The target is a bacterial transcriptional regulator of the AlpA family: MKYKNTFDEEDRLLKTSDITQIIGLTQKTVHTMIVANNFPPPDWVNPDNSYKYWWKSTIYKYFNKKETLIS

Its site combines an acidic loop near the amino terminus, a strand, neighbouring loops and part of a helix. The starting binder is an antibody Fv, numbered sequentially along each chain: VH: QVQLVQSGAEVKKPGSSVKVSCKASGYNFTTSYISWVRQAPGQGLEWIGGINLKIDYPNYNAKFQGRVTITVDKSTTTAYMELSSLRSEDTAVYFCARTNPTLGPGAMDVWGQGTTVTVSS VL: DIQMTQSPSSLSASVGDRVTITCKASQSISNFLAWYQQKPGKAPKFLIYAASYLASGVPDRFSGSGSGTDFTLTISSLQPEDFATYFCQQEIRRPLTFGQGTKLEIK

All structures and binding outcomes here are computational predictions, not measurements. Binder residues are marked heavy or light, and their contact partners belong to the target.

Problem: What does heavy P58I + light R93S do? The proline has no stable contact, while the arginine lies against the target's similarly charged Arg12.

Solution: The modelled interface improves, and this variant becomes the running best. Light Ser93 hydrogen-bonds to Glu10 and still touches Arg12, while heavy Ile58 finds no lasting partner. Relief of charge repulsion may contribute, but neither swap can be credited alone.

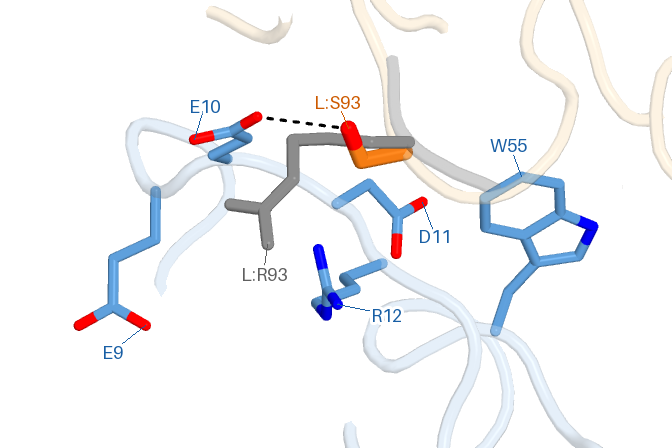
Light R93S near target Glu10 and Arg12, with the old side chain gray, the new one orange and target residues blue. These views use one predicted model apiece and draw its polar contacts as dashes; the text follows the consensus of the predictions, so the two can differ.

Problem: How does heavy P105F + light R94W fare? The proline rests on target Leu13 and Trp44. The arginine touches Trp55 and holds Asp11 through a salt bridge and a backbone hydrogen bond.

Solution: The predicted loss is large. The binder cannot be placed reliably, so its new contacts are unknown. Two bulky rings may be more than this surface can accommodate.

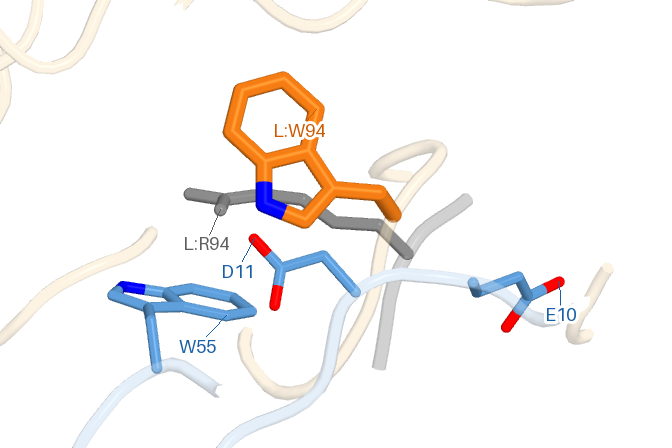
Light R94W beside target Glu10, Asp11 and Trp55.

Problem: What follows from light Q27T + light S93R? The glutamine grazes target Arg12, and the serine hydrogen-bonds to Glu10.

Solution: The prediction is essentially unchanged, and the running best stays. Light Thr27 has no stable contact, and the restored arginine forms a salt bridge with Glu10. One polar interaction seems to substitute for another, which argues against arginine being a serious liability here.

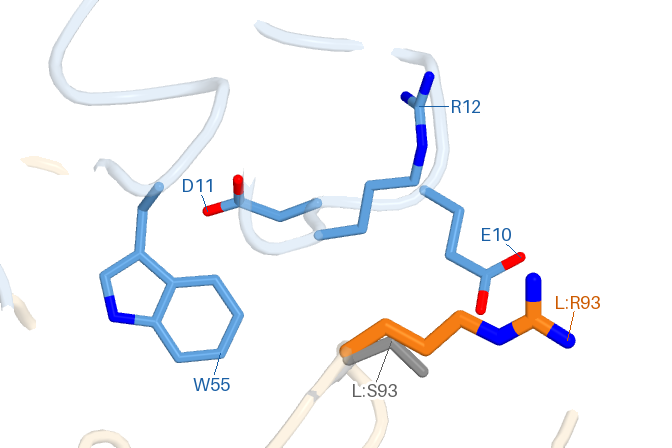
Light S93R with target Glu10, Asp11 and Arg12.

Problem: What about heavy Y57D + light N31T? The tyrosine leans on target Ser57 and Lys61, and the asparagine hydrogen-bonds to Asn46 and Asp48.

Solution: This variant is strongly disfavored by the calculation. Heavy Asp57 keeps only Lys61, light Thr31 makes neither hydrogen bond, and light Ala50 and light Tyr53 lose their contact with Pro47. New hydrogen bonds elsewhere apparently cannot offset the loosened light chain.

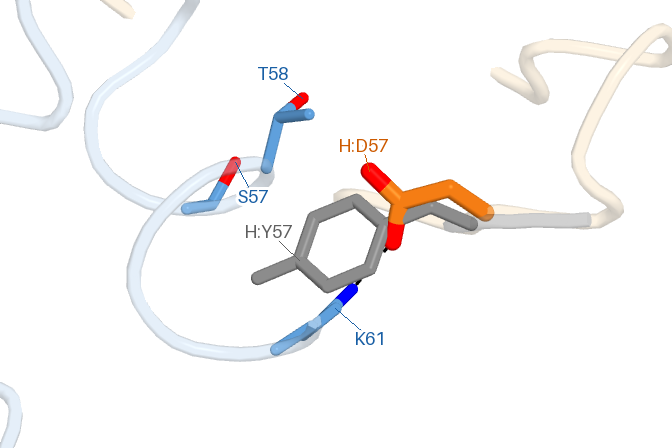
Heavy Y57D near target Ser57, Thr58 and Lys61, with the old binder laid onto the new pose.

Problem: What happens with heavy P105W + light R94I? The proline sits against target Leu13 and Trp44, and the arginine against Asp11 and Trp55.

Solution: The modelled interface deteriorates sharply. Heavy Trp105 reaches Trp44 but not Leu13. Light Ile94 preserves the backbone bond and packing but cannot form the salt bridge. A poorer fit at the proline's site is a plausible cause, though the swaps are not separated.

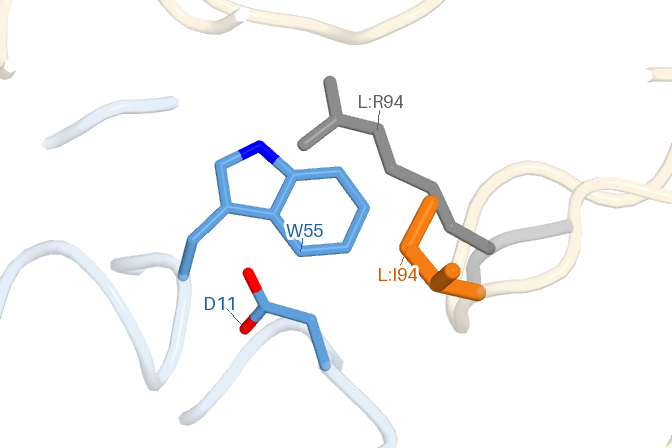
Light R94I beside target Asp11 and Trp55.

Problem: How does the calculation treat heavy N52H + heavy G104A? The asparagine brushes target Asp43 and Thr58, and the glycine just reaches Trp44.

Solution: It sees little difference, so neither swap is kept. Heavy His52 hydrogen-bonds to Asp43, heavy Ala104 stays marginal, and heavy Ile58 gains backbone bonds to Asn5 and Phe7. Losses on the light chain, including its bond to Asn46, may cancel these additions.

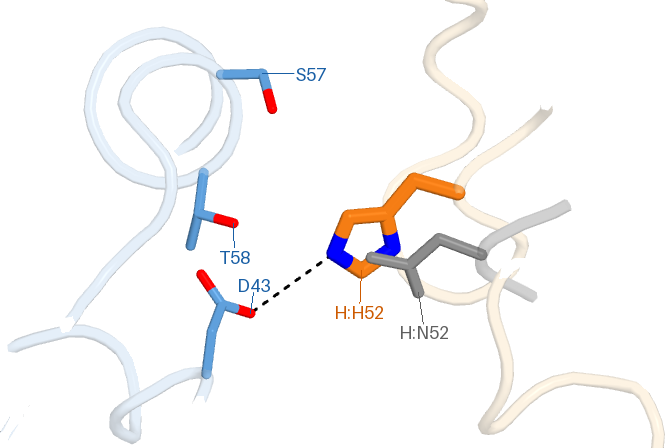
Heavy N52H with target Asp43, Ser57 and Thr58.

Problem: What is the effect of heavy I55E + light S93Y? The isoleucine lies on Ser57 and Thr58 in the target helix, and the serine bonds to Glu10.

Solution: A large predicted loss follows. Heavy Glu55 retains only Thr58, and light Tyr93 touches Arg12 but leaves Glu10. A charged side chain may cover the helix less well than isoleucine, and the missing Glu10 bond could add to the cost.

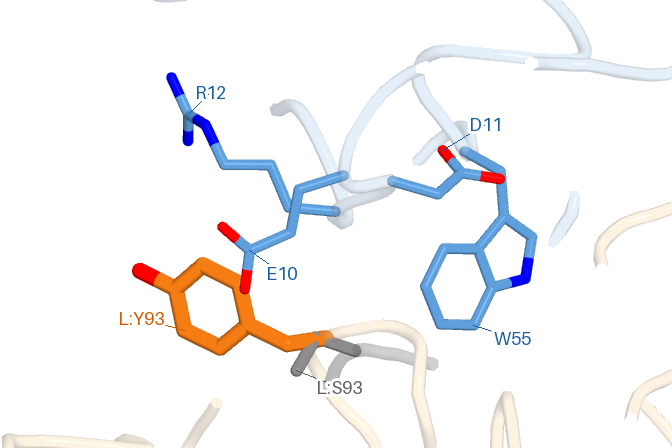
Light S93Y near target Glu10, Asp11 and Arg12.

Problem: Where does heavy G104S + light S93R lead? The glycine skims target Trp44, while the serine contacts Glu10 and Arg12.

Solution: The pair is disfavored by the calculation. Heavy Ser104 adds no contact, and light Arg93 pairs with Glu10 but sits near the positive Arg12. Since this arginine was tolerated earlier, suspicion falls on losing the glycine's flexibility, although repulsion may also contribute.

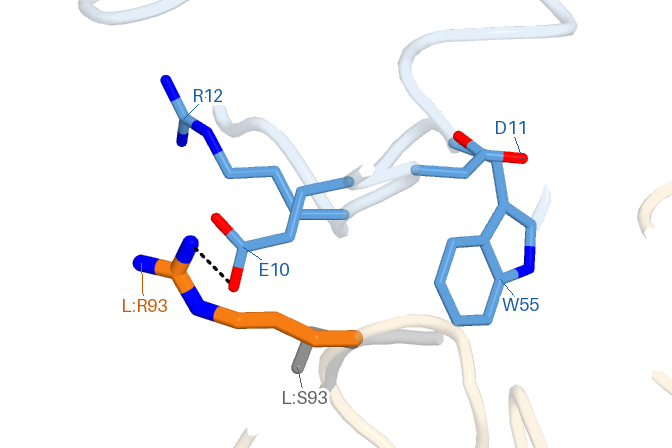
Light S93R among target Glu10, Arg12 and Trp55.

Problem: What comes of heavy D56Y + light R94V? The aspartate grazes target Lys61, and the arginine engages Asp11 and Trp55.

Solution: The modelled interface holds level, leaving the running best in place. Heavy Tyr56 remains peripheral. Light Val94 keeps the backbone bond to Asp11 without the salt bridge, and heavy Tyr33 takes over contact with Trp55. The salt bridge therefore looks dispensable in this setting.

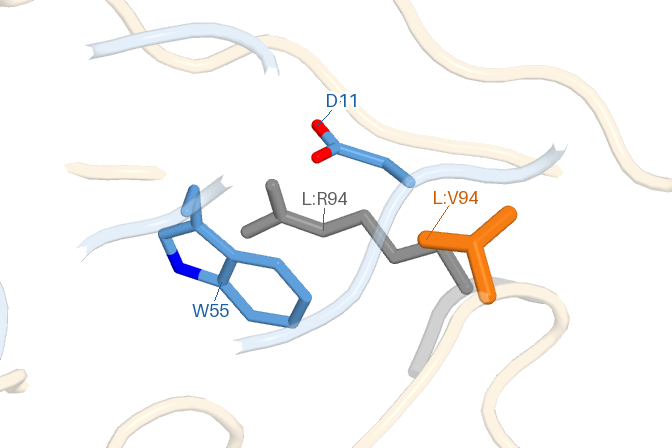
Light R94V beside target Asp11 and Trp55.

Problem: How does heavy I55T + heavy G104M compare? The isoleucine covers target Ser57 and Thr58, and the glycine lies at the edge of Trp44.

Solution: It brings a predicted loss. Heavy Thr55 contacts Thr58 and Lys61, while heavy Met104 gains nothing from its length. Light Asn31 loses its hydrogen bonds, suggesting that the swaps disturb the fit farther away.

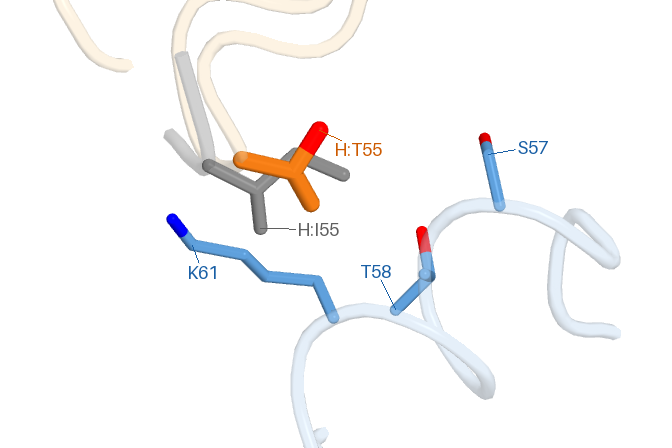
Heavy I55T with target Ser57, Thr58 and Lys61.

Problem: What does heavy G104L + light R94Y change? The glycine hardly meets target Trp44, whereas the arginine holds Asp11 and touches Trp55.

Solution: The modelled interface deteriorates greatly. Light Tyr94 keeps the backbone bond and packing, and heavy Leu104 remains marginal. The salt bridge goes, but valine lacked it too, so contacts alone do not explain the result. Bulk at either position may be responsible.

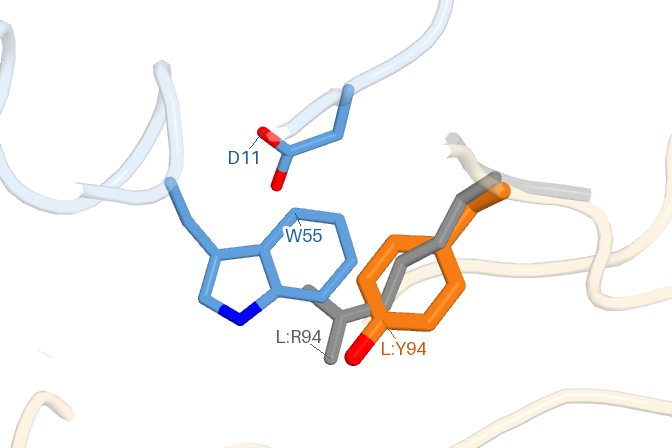
Light R94Y beside target Asp11 and Trp55.

Problem: And heavy Y33V + heavy P105M? The tyrosine has no persistent contact in the running best, while the proline meets target Leu13 and Trp44.

Solution: The calculation strongly disfavors them. Heavy Val33 has no partner, heavy Met105 only grazes Trp44, and heavy Leu103 loses its backbone bond to that residue. Proline's rigid ring probably shapes this loop, which would fit the phenylalanine and tryptophan variants too.

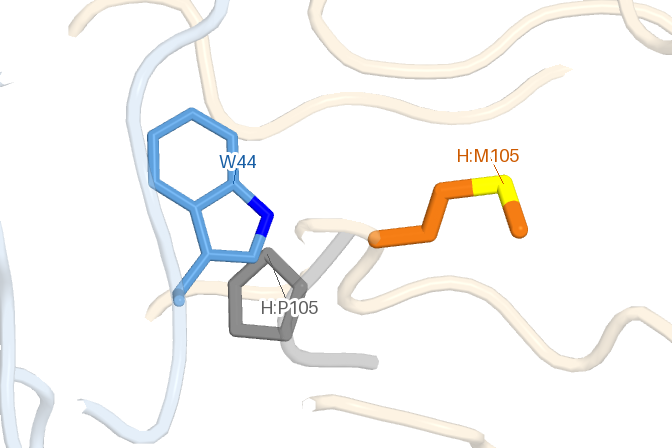
Heavy P105M near target Trp44, with the old binder laid onto the new pose.

Problem: What results from heavy Y57S + light F32L? The tyrosine rests on target Ser57 and Lys61, and the phenylalanine on target Leu13, Trp44 and Tyr53.

Solution: A predicted gain makes this the running best. Light Leu32 keeps Leu13 and Trp44, and heavy Ser57 makes only faint contacts. Next to it, heavy Ile58 forms backbone bonds with Asn5 and Phe7, and heavy Tyr60 meets Thr6. A small, neutral serine may let the target's amino-terminal loop approach, though the leucine could also contribute.

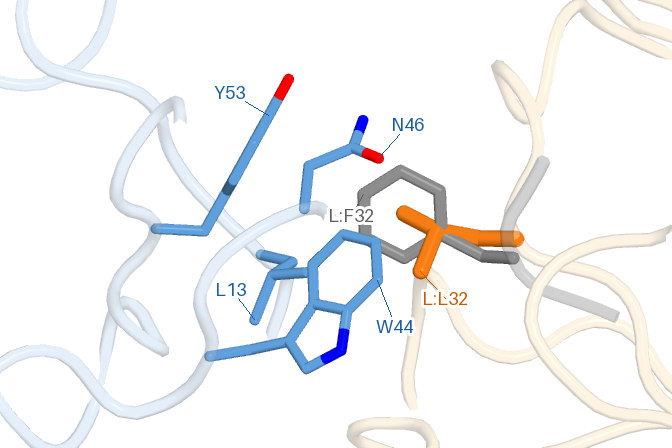
Light F32L among target Leu13, Trp44, Asn46 and Tyr53.

Problem: How does light Y53K + light S93H perform? The tyrosine touches target Pro47 and hydrogen-bonds to Asp48, and the serine bonds to Glu10.

Solution: There is a large predicted loss. Light Lys53 forms a salt bridge with Asp48 but gives up Pro47, and light His93 trades Glu10 for Arg12. The binder shifts and heavy Ile58 loses its backbone bonds, which probably outweighs the new charge pair.

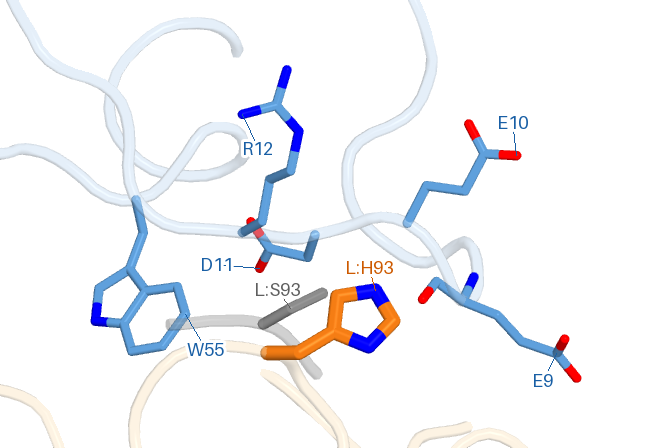
Light S93H near target Glu10, Asp11 and Arg12.

Problem: What happens with heavy N52D + heavy G106A? The asparagine lightly contacts target Asp43 and Thr58, and the glycine has no regular partner.

Solution: This variant is favored by the calculation and becomes the running best. Heavy Ala106 settles against Trp55. Heavy Asp52 sits near the equally negative Asp43, yet heavy Lys54 gains a salt bridge to that residue. The added methyl group, the salt bridge or both may outweigh the repulsion.

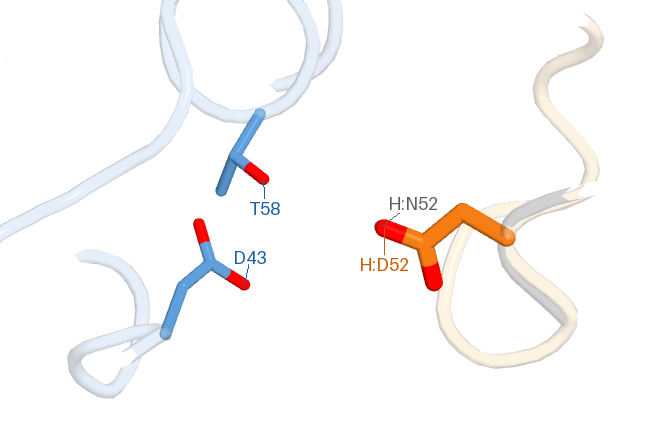
Heavy N52D beside target Asp43 and Thr58.

Problem: What does heavy D56Q + heavy N59V do? The aspartate lies against target Tyr3, hydrogen-bonds to it and makes a backbone bond to Asn5. The asparagine bonds to Asp11.

Solution: The modelled interface deteriorates. Heavy Gln56 has backbone bonds to Asn5 and Lys61 but leaves Tyr3, and heavy Val59 touches Phe7 in place of Asp11. Losing the hydrogen bonds to Tyr3 and Asp11 is the likely cost.

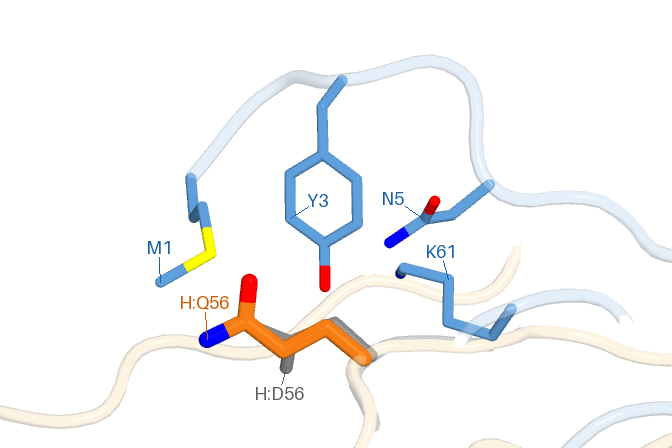
Heavy D56Q with target Met1, Tyr3, Asn5 and Lys61.

The overall best carries heavy N52D + Y57S + P58I + G106A and light F32L + R93S, with a confidently modelled interface and a large predicted gain over the start: VH: QVQLVQSGAEVKKPGSSVKVSCKASGYNFTTSYISWVRQAPGQGLEWIGGIDLKIDSINYNAKFQGRVTITVDKSTTTAYMELSSLRSEDTAVYFCARTNPTLGPAAMDVWGQGTTVTVSS VL: DIQMTQSPSSLSASVGDRVTITCKASQSISNLLAWYQQKPGKAPKFLIYAASYLASGVPDRFSGSGSGTDFTLTISSLQPEDFATYFCQQEISRPLTFGQGTKLEIK

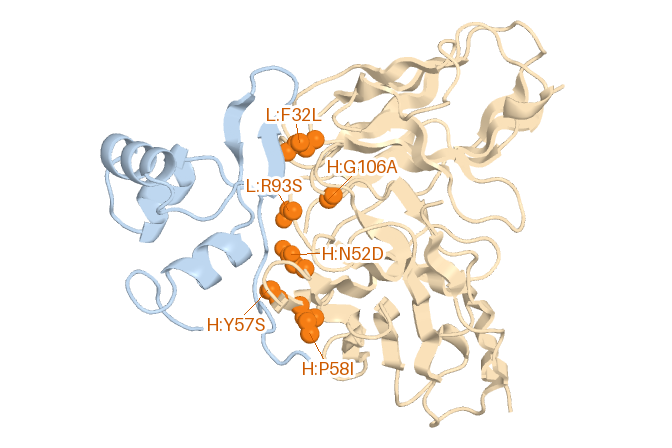
The final complex, with the target pale blue, the binder pale orange and side chains that differ from the start as orange spheres.

The predictions favor a binder that pairs its backbone with the target's amino-terminal loop: heavy Val72 with Met1, heavy Ile58 with Asn5 and Phe7, light Arg94 with Asp11, and light Ile92 with Leu13. A small serine at heavy 57 suits this arrangement. Around target Trp44 and Trp55, they favor modestly sized nonpolar side chains (heavy Pro105, heavy Ala106 and light Leu32), with heavy Ile55 covering the helix.

Polar partners complete the modelled interface. Heavy Asp56 meets Tyr3, heavy Asn59 meets Asp11, heavy Lys54 meets Asp43, and light Asn31 and light Tyr53 share Asp48. At light 93, either serine or arginine can engage Glu10.

Because the swaps come in pairs, individual blame is uncertain. Still, the predictions favor keeping heavy Pro105 and the side-chain hydrogen bonds, and avoiding anything larger than alanine at heavy 104, aromatic rings at light 93 or 94, and acidic side chains at heavy 55 or 57.